Fitting a nanobody to a greasy patch among charges

How does a binder cover a hydrophobic patch when charged side chains crowd around it? Burying carbon is usually rewarding, but burying a charge without a partner is costly. That is the problem on this carrier domain-containing protein from Methylococcaceae, where helices and an adjoining loop mix leucine and isoleucine with glutamate, lysine and arginine.

The target sequence: MTKQQLLRELEILAKAAPGSFDENTRIEGLEGWDSLKTMEFRLLVEEELGRDLDGLKVERARTISDLTILVEDLLEADHP

The starting binder, a 112-residue nanobody: EVQLVESGGGLVQAGGSLRLSCVASGIDVSTSSLAWYRQPPGNERDWVATIIRSIIDYADSVKGRFTVSRDNAKNTLYLQMNSLEPEDTATYYCWDVRNEIWGQGTLVTVSS

Computed backbone of the complex, before any changes:
Amino acid sequence: MTKQQLLRELEILAKAAPGSFDENTRIEGLEGWDSLKTMEFRLLVEEELGRDLDGLKVERARTISDLTILVEDLLEADHP
Amino acid sequence: EVQLVESGGGLVQAGGSLRLSCVASGIDVSTSSLAWYRQPPGNERDWVATIIRSIIDYADSVKGRFTVSRDNAKNTLYLQMNSLEPEDTATYYCWDVRNEIWGQGTLVTVSS
Repeated sequence: MTKQQLLRELEILAKAAPGSFDENTRIEGLEGWDSLKTMEFRLLVEEELGRDLDGLKVERARTISDLTILVEDLLEADHP
Repeated sequence: EVQLVESGGGLVQAGGSLRLSCVASGIDVSTSSLAWYRQPPGNERDWVATIIRSIIDYADSVKGRFTVSRDNAKNTLYLQMNSLEPEDTATYYCWDVRNEIWGQGTLVTVSS
């Protein structure tokens, strides 16, 4: 899974338009992001990447990059 | 090559039911992140439902009436639509979240 693919997953979880997120997108401004979505992100990461994320680190995230950095070492390159 | 092919649309009276199919190739439906969208005539595409592994979510307007399911043996995603209303009239699309691929769409018309 690439970072771009993870951004697409985060958009659909947050009920945001496809392609609307970047690394600087603020989580606190997202109407579709709540405590249920933090749990769903943790499930996604466990199922796809095999990592059990710390719930506090996910809850402390302020931007999309704060979420992606938690798994950056498990992500593939976006291009050949 | 990833392809999604929707079918099952048609004309139905209000209160009726339809089941839409999205047959996938080039991906495995059992592990894919997939969604249903719909585009009412003259409007933008609206999110309907999402299935991501064990995560299933619905738009408030369809919750309790629509159900998403998979048939892994047929590599097919389903949208069961019950208690249809004229407002459900739209072209319904299957969307592959990661590959950013749309199907061709299937038209559902609900008459009063």

Numbering runs sequentially along each chain, without an antibody numbering scheme. All structures and binding outcomes here are computed, not measured, and may be mistaken. Each step makes one replacement in the binder and compares it with the incumbent, the best design so far.

Is binding enhanced by I to S at position 55? Prediction: No, diminished. In the starting design, this CDR2 isoleucine rests against the target's L13 and E40. With serine, the complex cannot be modelled reliably, so lost hydrophobic contact is only a plausible explanation.

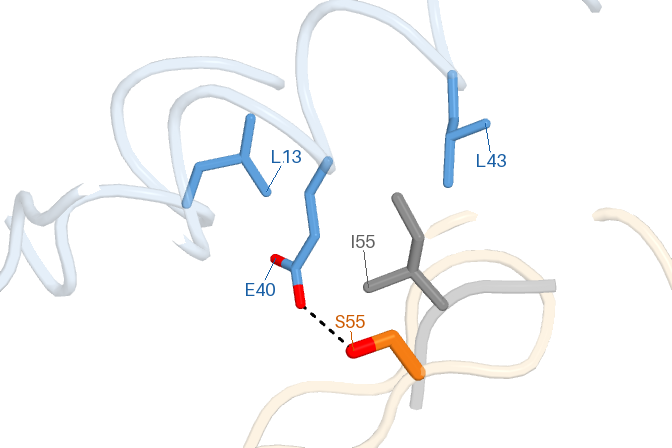
I to S at position 55 near L13, E40 and L43, with the old side chain gray, the new one orange and target residues blue, as in every close-up. Dashes in these pictures mark polar contacts in a single prediction; the text goes by what most predictions agree on, which may be fewer bonds.

True or false: V to A at position 97 weakens binding. Prediction: False, it strengthens it. The CDR3 valine touches the target's R8, E9 and I12, while alanine keeps R8 and I12. The binder's I52 now reaches I12 and its W102 reaches P18, although its R53 loses polar bonds to E47 and E48. A smaller side chain may let the surfaces settle together better. This variant becomes the incumbent.

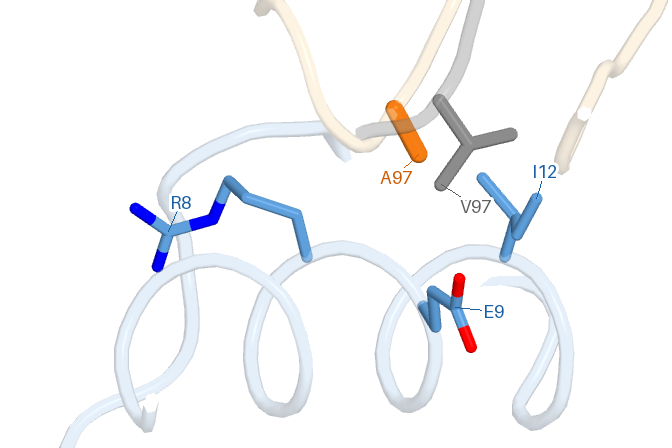
V to A at position 97, with target R8, E9 and I12.

Does I to Y at position 55 give a tighter or a looser binder? Prediction: Looser. In the incumbent, I55 lies against the target's L13, E40, L43 and L44. Tyrosine hydrogen bonds to K37 but gives up L43 and L44. With serine also falling short, the position seems to suit a medium-sized aliphatic group.

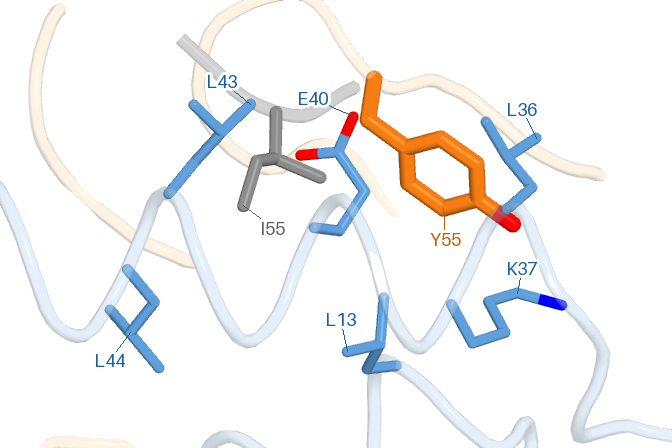
I to Y at position 55, with target L13, L36, K37, E40, L43 and L44.

If built, would a variant with T to M at position 50 beat the incumbent? Prediction: Most likely, yes, by a wide margin. The CDR2 threonine touches the target's I12 and hydrogen bonds to its backbone. Methionine spans I12 and L13, and the binder's W47 takes over bonding to that backbone. The binder's Y58 also gains a backbone hydrogen bond to K15, and its I52 meets E9, while A97 leaves I12. A long, flexible chain probably covers the patch better. The new incumbent carries both A97 and M50.

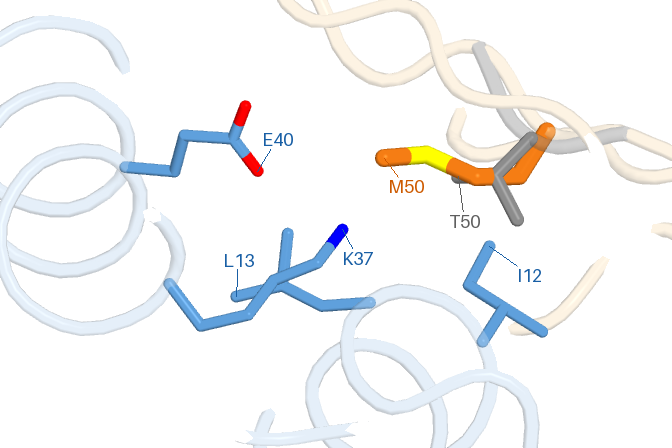
T to M at position 50, with target I12, L13, K37 and E40.

Does E to I at position 100 enhance binding? Prediction: No, it diminishes it. The CDR3 glutamate forms a salt bridge with the target's R8 and a hydrogen bond with Q4. Isoleucine still leans on R8 but can form neither bond, which likely accounts for the decline.

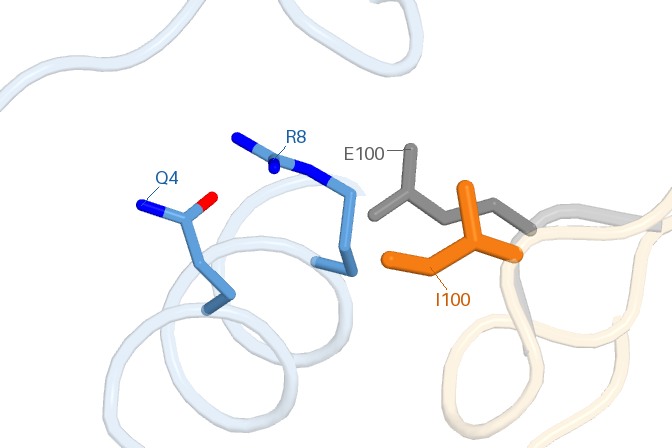
E to I at position 100, with target Q4 and R8.

True or false: D to Y at position 57 makes a weaker binder. Prediction: True, much weaker. This CDR2 aspartate pairs with the target's K15 and K37, despite the like charge of E40 nearby. The tyrosine variant yields no trustworthy arrangement of the complex. Lost charge, added bulk or both could be responsible.

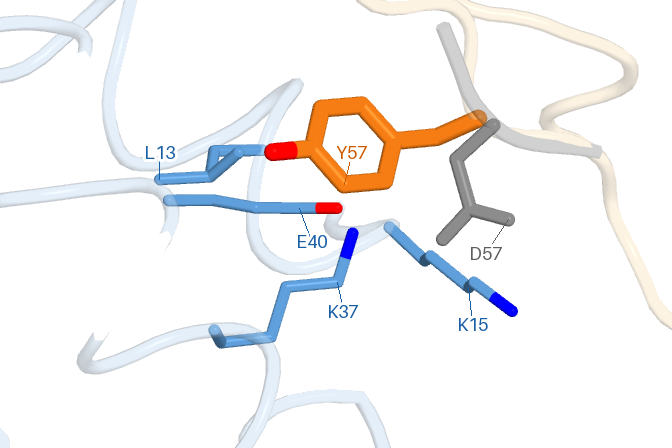
D to Y at position 57, laid onto the earlier design's pose, with target L13, K15, K37 and E40.

Is binding tighter or looser with L to Q at position 34? Prediction: Neither; it roughly matches the incumbent, which stays. Both side chains at this CDR1 position only graze the target's I12, so there is little at the interface to gain or lose.

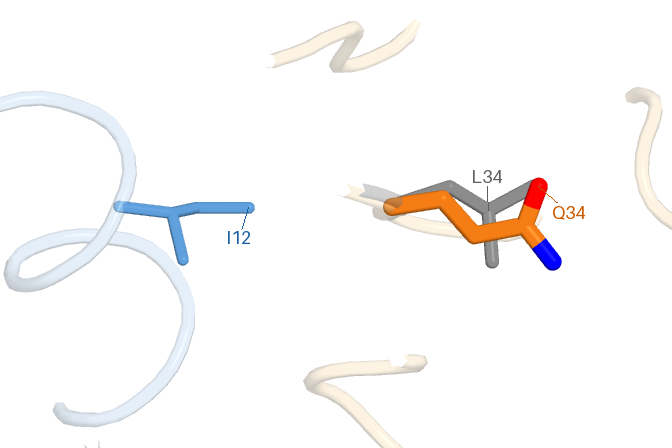
L to Q at position 34, with target I12.

Would R to Y at position 98 outdo the incumbent? Prediction: Probably not; it would fall short. The CDR3 arginine lies along the target's Q5 and E9 and forms salt bridges with E9 and E48. Tyrosine hydrogen bonds to the same glutamates and adds contact with M1, but a neutral hydroxyl seems a poorer partner for this acidic spot.

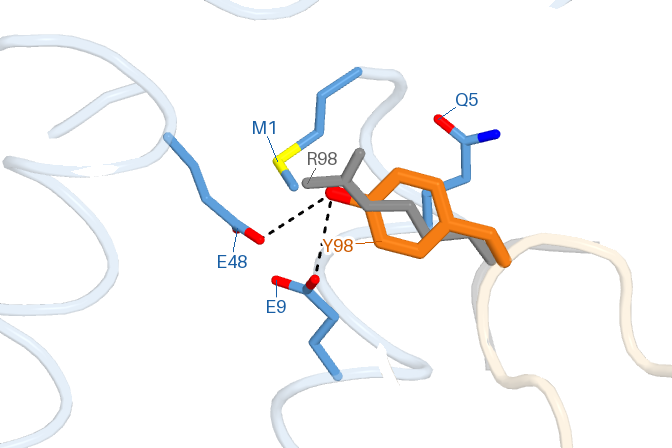
R to Y at position 98, with target M1, Q5, E9 and E48.

Is binding enhanced by M to Y at position 50? Prediction: No, greatly diminished. Tyrosine keeps methionine's contacts with the target's I12 and L13 and adds a hydrogen bond to E40. Other contacts shift, and among the losses the binder's framework residues Y37 and W47 both let go of I12. The rigid ring may displace its neighbours.

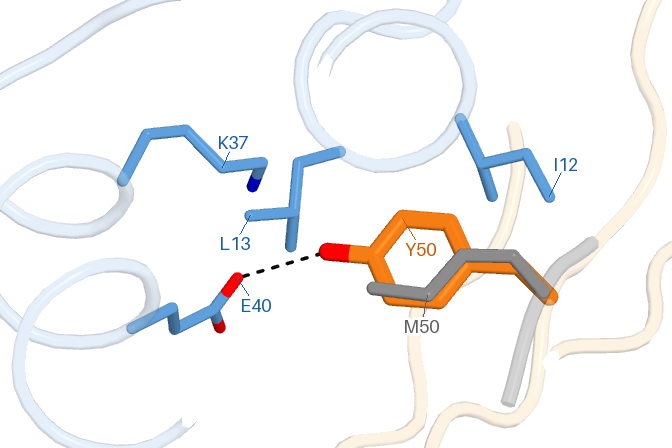
M to Y at position 50, with target I12, L13, K37 and E40.

True or false: R to V at position 98 weakens binding. Prediction: True, and by a lot. Valine still touches the target's Q5 and E9, but the salt bridges to E9 and E48 vanish. Unlike tyrosine, it offers those carboxylates no hydrogen bond in exchange, which may deepen the loss.

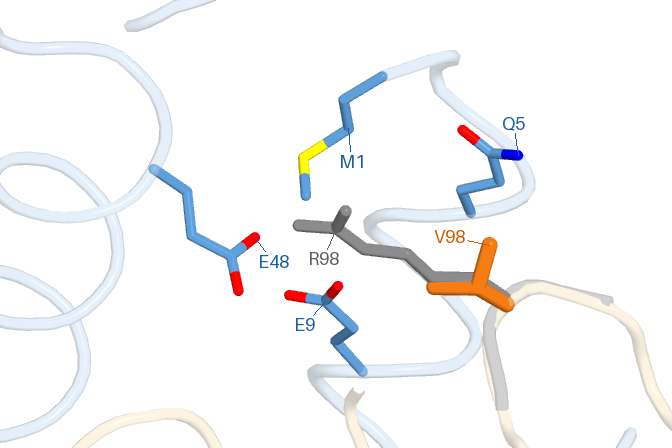
R to V at position 98, with target M1, Q5, E9 and E48.

Does S to L at position 33 tighten or loosen binding? Prediction: It loosens it considerably. The CDR1 serine hydrogen bonds to the target's E9. Leucine loses that bond while touching E9, I12, L13 and L44, and the binder's Y37 and I52 come away from I12. Despite its broader reach, leucine probably crowds the interface and deprives E9 of a polar partner.

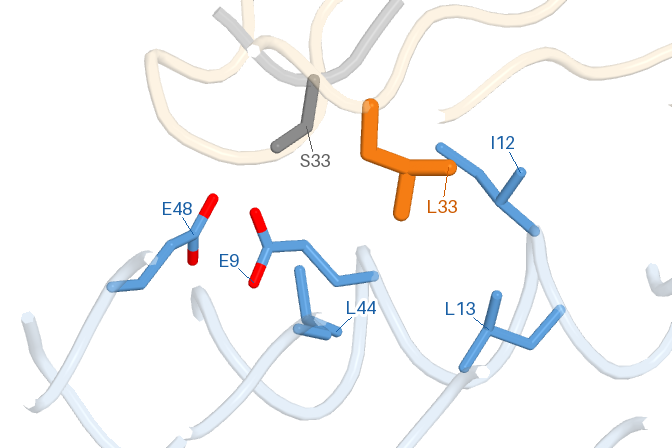
S to L at position 33, with target E9, I12, L13, L44 and E48.

If built, would a variant with M to I at position 50 beat the incumbent? Prediction: Probably not; it would fall far short. Isoleucine touches the target's I12 and L13 just as methionine does, so those contacts do not explain the gap. The binder's Y58 does lose its backbone bond to K15, and its I52 leaves E9. Threonine, tyrosine and isoleucine all trail methionine, suggesting that a slender, unbranched shape matters.

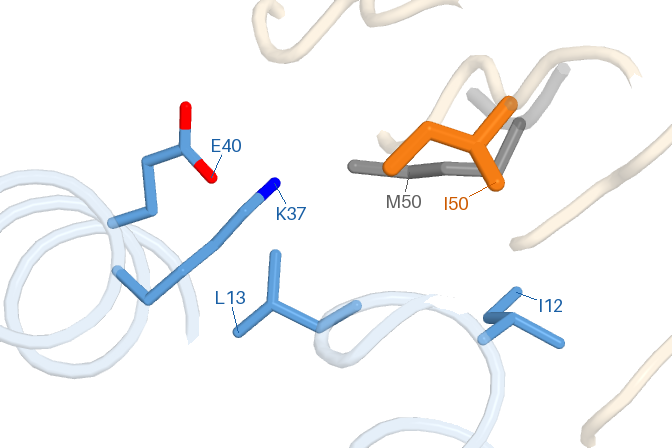
M to I at position 50, with target I12, L13, K37 and E40.

Does S to Q at position 33 enhance binding? Prediction: No, it sharply diminishes it. Glutamine could in principle replace serine's hydrogen bond to the target's E9, yet no dependable binding geometry emerges. Since a greasy and a polar replacement both fare badly, limited room is the likeliest common cause.

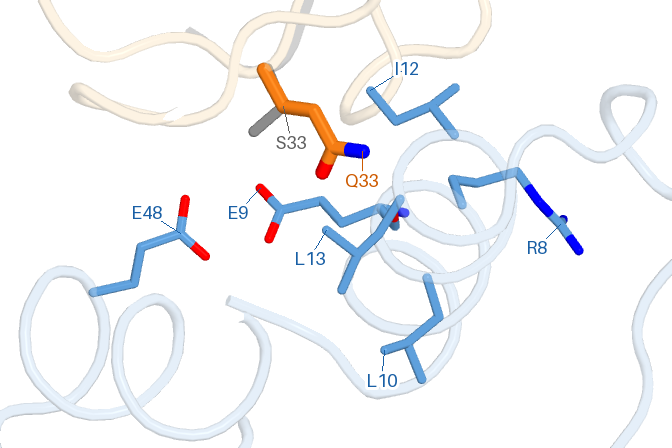
S to Q at position 33, laid onto the earlier design's pose, with target R8, E9, L10, I12, L13 and E48.

True or false: S to R at position 54 makes a weaker binder. Prediction: True. The CDR2 serine's hydrogen bond to the target's E47 becomes a salt bridge, and the binder's I52 loses touch with E9. The new charge pair may not repay the cost of immobilizing a long side chain and stripping away its water.

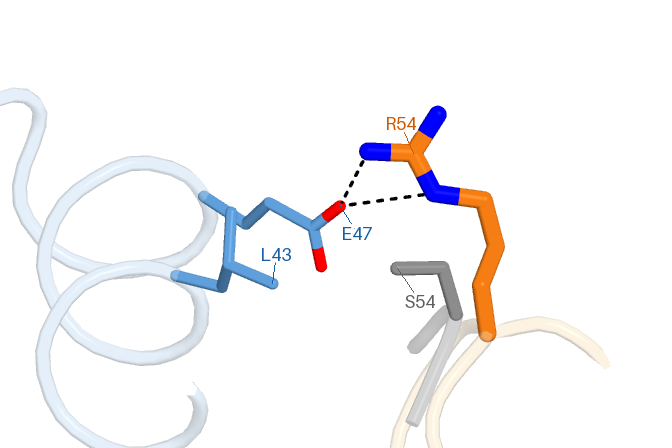
S to R at position 54, with target L43 and E47.

Is the variant with R to A at position 98 tighter or looser? Prediction: Looser. Alanine merely brushes the target's Q5 and abandons the salt bridges to E9 and E48. Every neutral replacement tried here falls behind, pointing to the value of the charge. The contacts do not explain why alanine suffers less than valine.

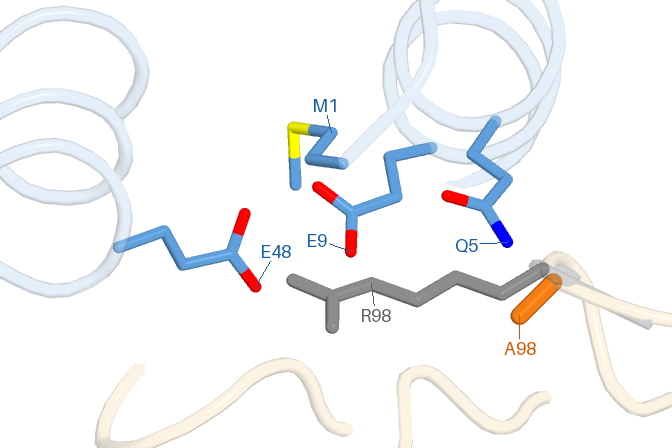
R to A at position 98, with target M1, Q5, E9 and E48.

Would R to L at position 53 outdo the incumbent? Prediction: Probably not; they would be about even. In the incumbent, this CDR2 arginine rests on the target's E47 and E48 without a salt bridge, so its charge may contribute little. Leucine keeps contact with E47, while the binder's S54 loses its bond to E47 and its I55 leaves L44, with little apparent net cost. The incumbent stays.

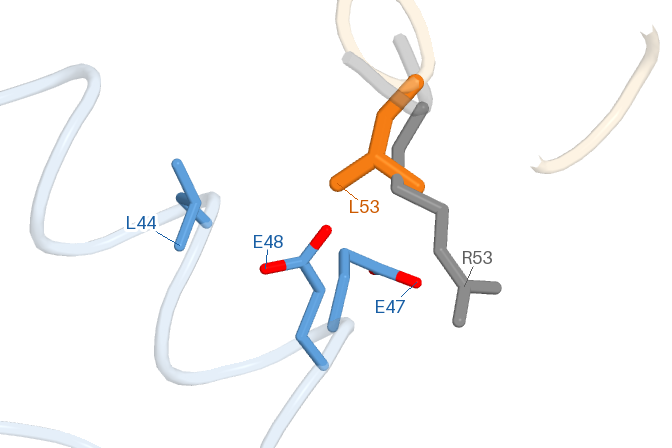
R to L at position 53, with target L44, E47 and E48.

Is binding enhanced by A to S at position 35? Prediction: No, strongly diminished. The CDR1 alanine sits against the target's I12, and with serine the modelled complex is too uncertain to read. A hydroxyl is a small addition, but it may be costly to bury against a hydrocarbon side chain.

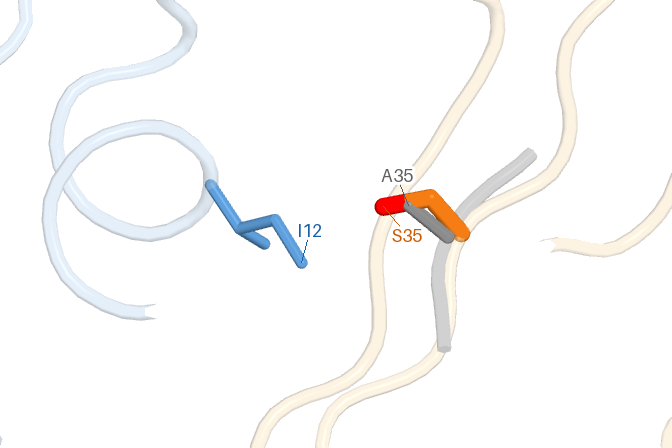
A to S at position 35, with target I12.

True or false: E to W at position 100 weakens binding. Prediction: True. Tryptophan lies against the target's R8 and extends to P18 and G19, but forfeits the salt bridge to R8 and the hydrogen bond to Q4. As with isoleucine, nonpolar contact seems not to make up for those bonds.

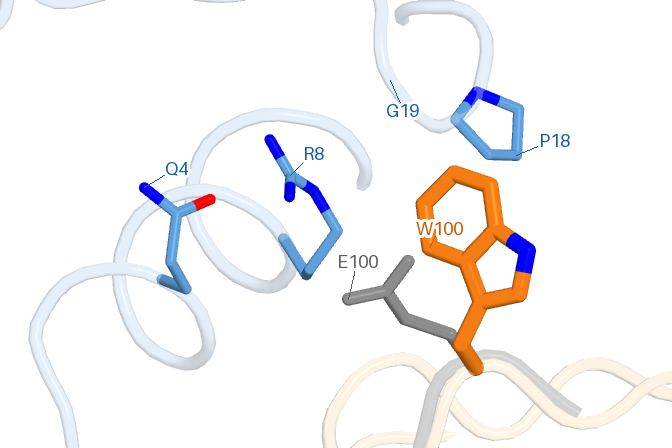
E to W at position 100, with target Q4, R8, P18 and G19.

The best design overall combines V to A at position 97 with T to M at position 50. It is predicted to bind far better than the starting nanobody, with a confidently modelled interface.

Its sequence: EVQLVESGGGLVQAGGSLRLSCVASGIDVSTSSLAWYRQPPGNERDWVAMIIRSIIDYADSVKGRFTVSRDNAKNTLYLQMNSLEPEDTATYYCWDARNEIWGQGTLVTVSS

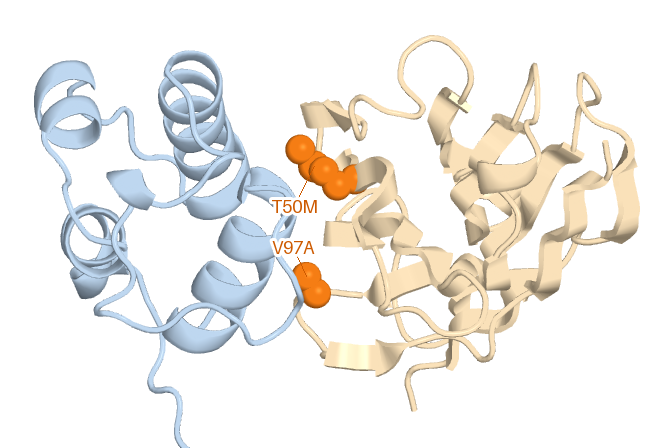
The whole final complex, with the target pale blue, the binder pale orange and side chains that differ from the start as orange spheres.

So what does this target want? Over its hydrophobic patch, the predictions favor carefully sized nonpolar groups on the binder: flexible M50 across I12 and L13, small A35 against I12, and I55 against L43 and L44. The binder's Y37, W47 and I52 complete the contact around I12, and its Y37, W95 and W102 meet P18, though none of these was varied. Small side chains are also favored at binder position 97, with alanine beside R8, and at positions 33 and 54, where serines hydrogen bond to E9 and E47.

Around the patch, the predictions favor keeping the binder's complementary charges: D57 for the target's K15 and K37, R98 for E9 and E48, and E100 for R8. Binder positions 34 and 53 each tolerate the replacement tried. The changes to avoid are bulk at 33, a hydroxyl at 35, a ring or branch at 50, serine or tyrosine at 55, arginine at 54, and trading an established salt bridge for nonpolar contact.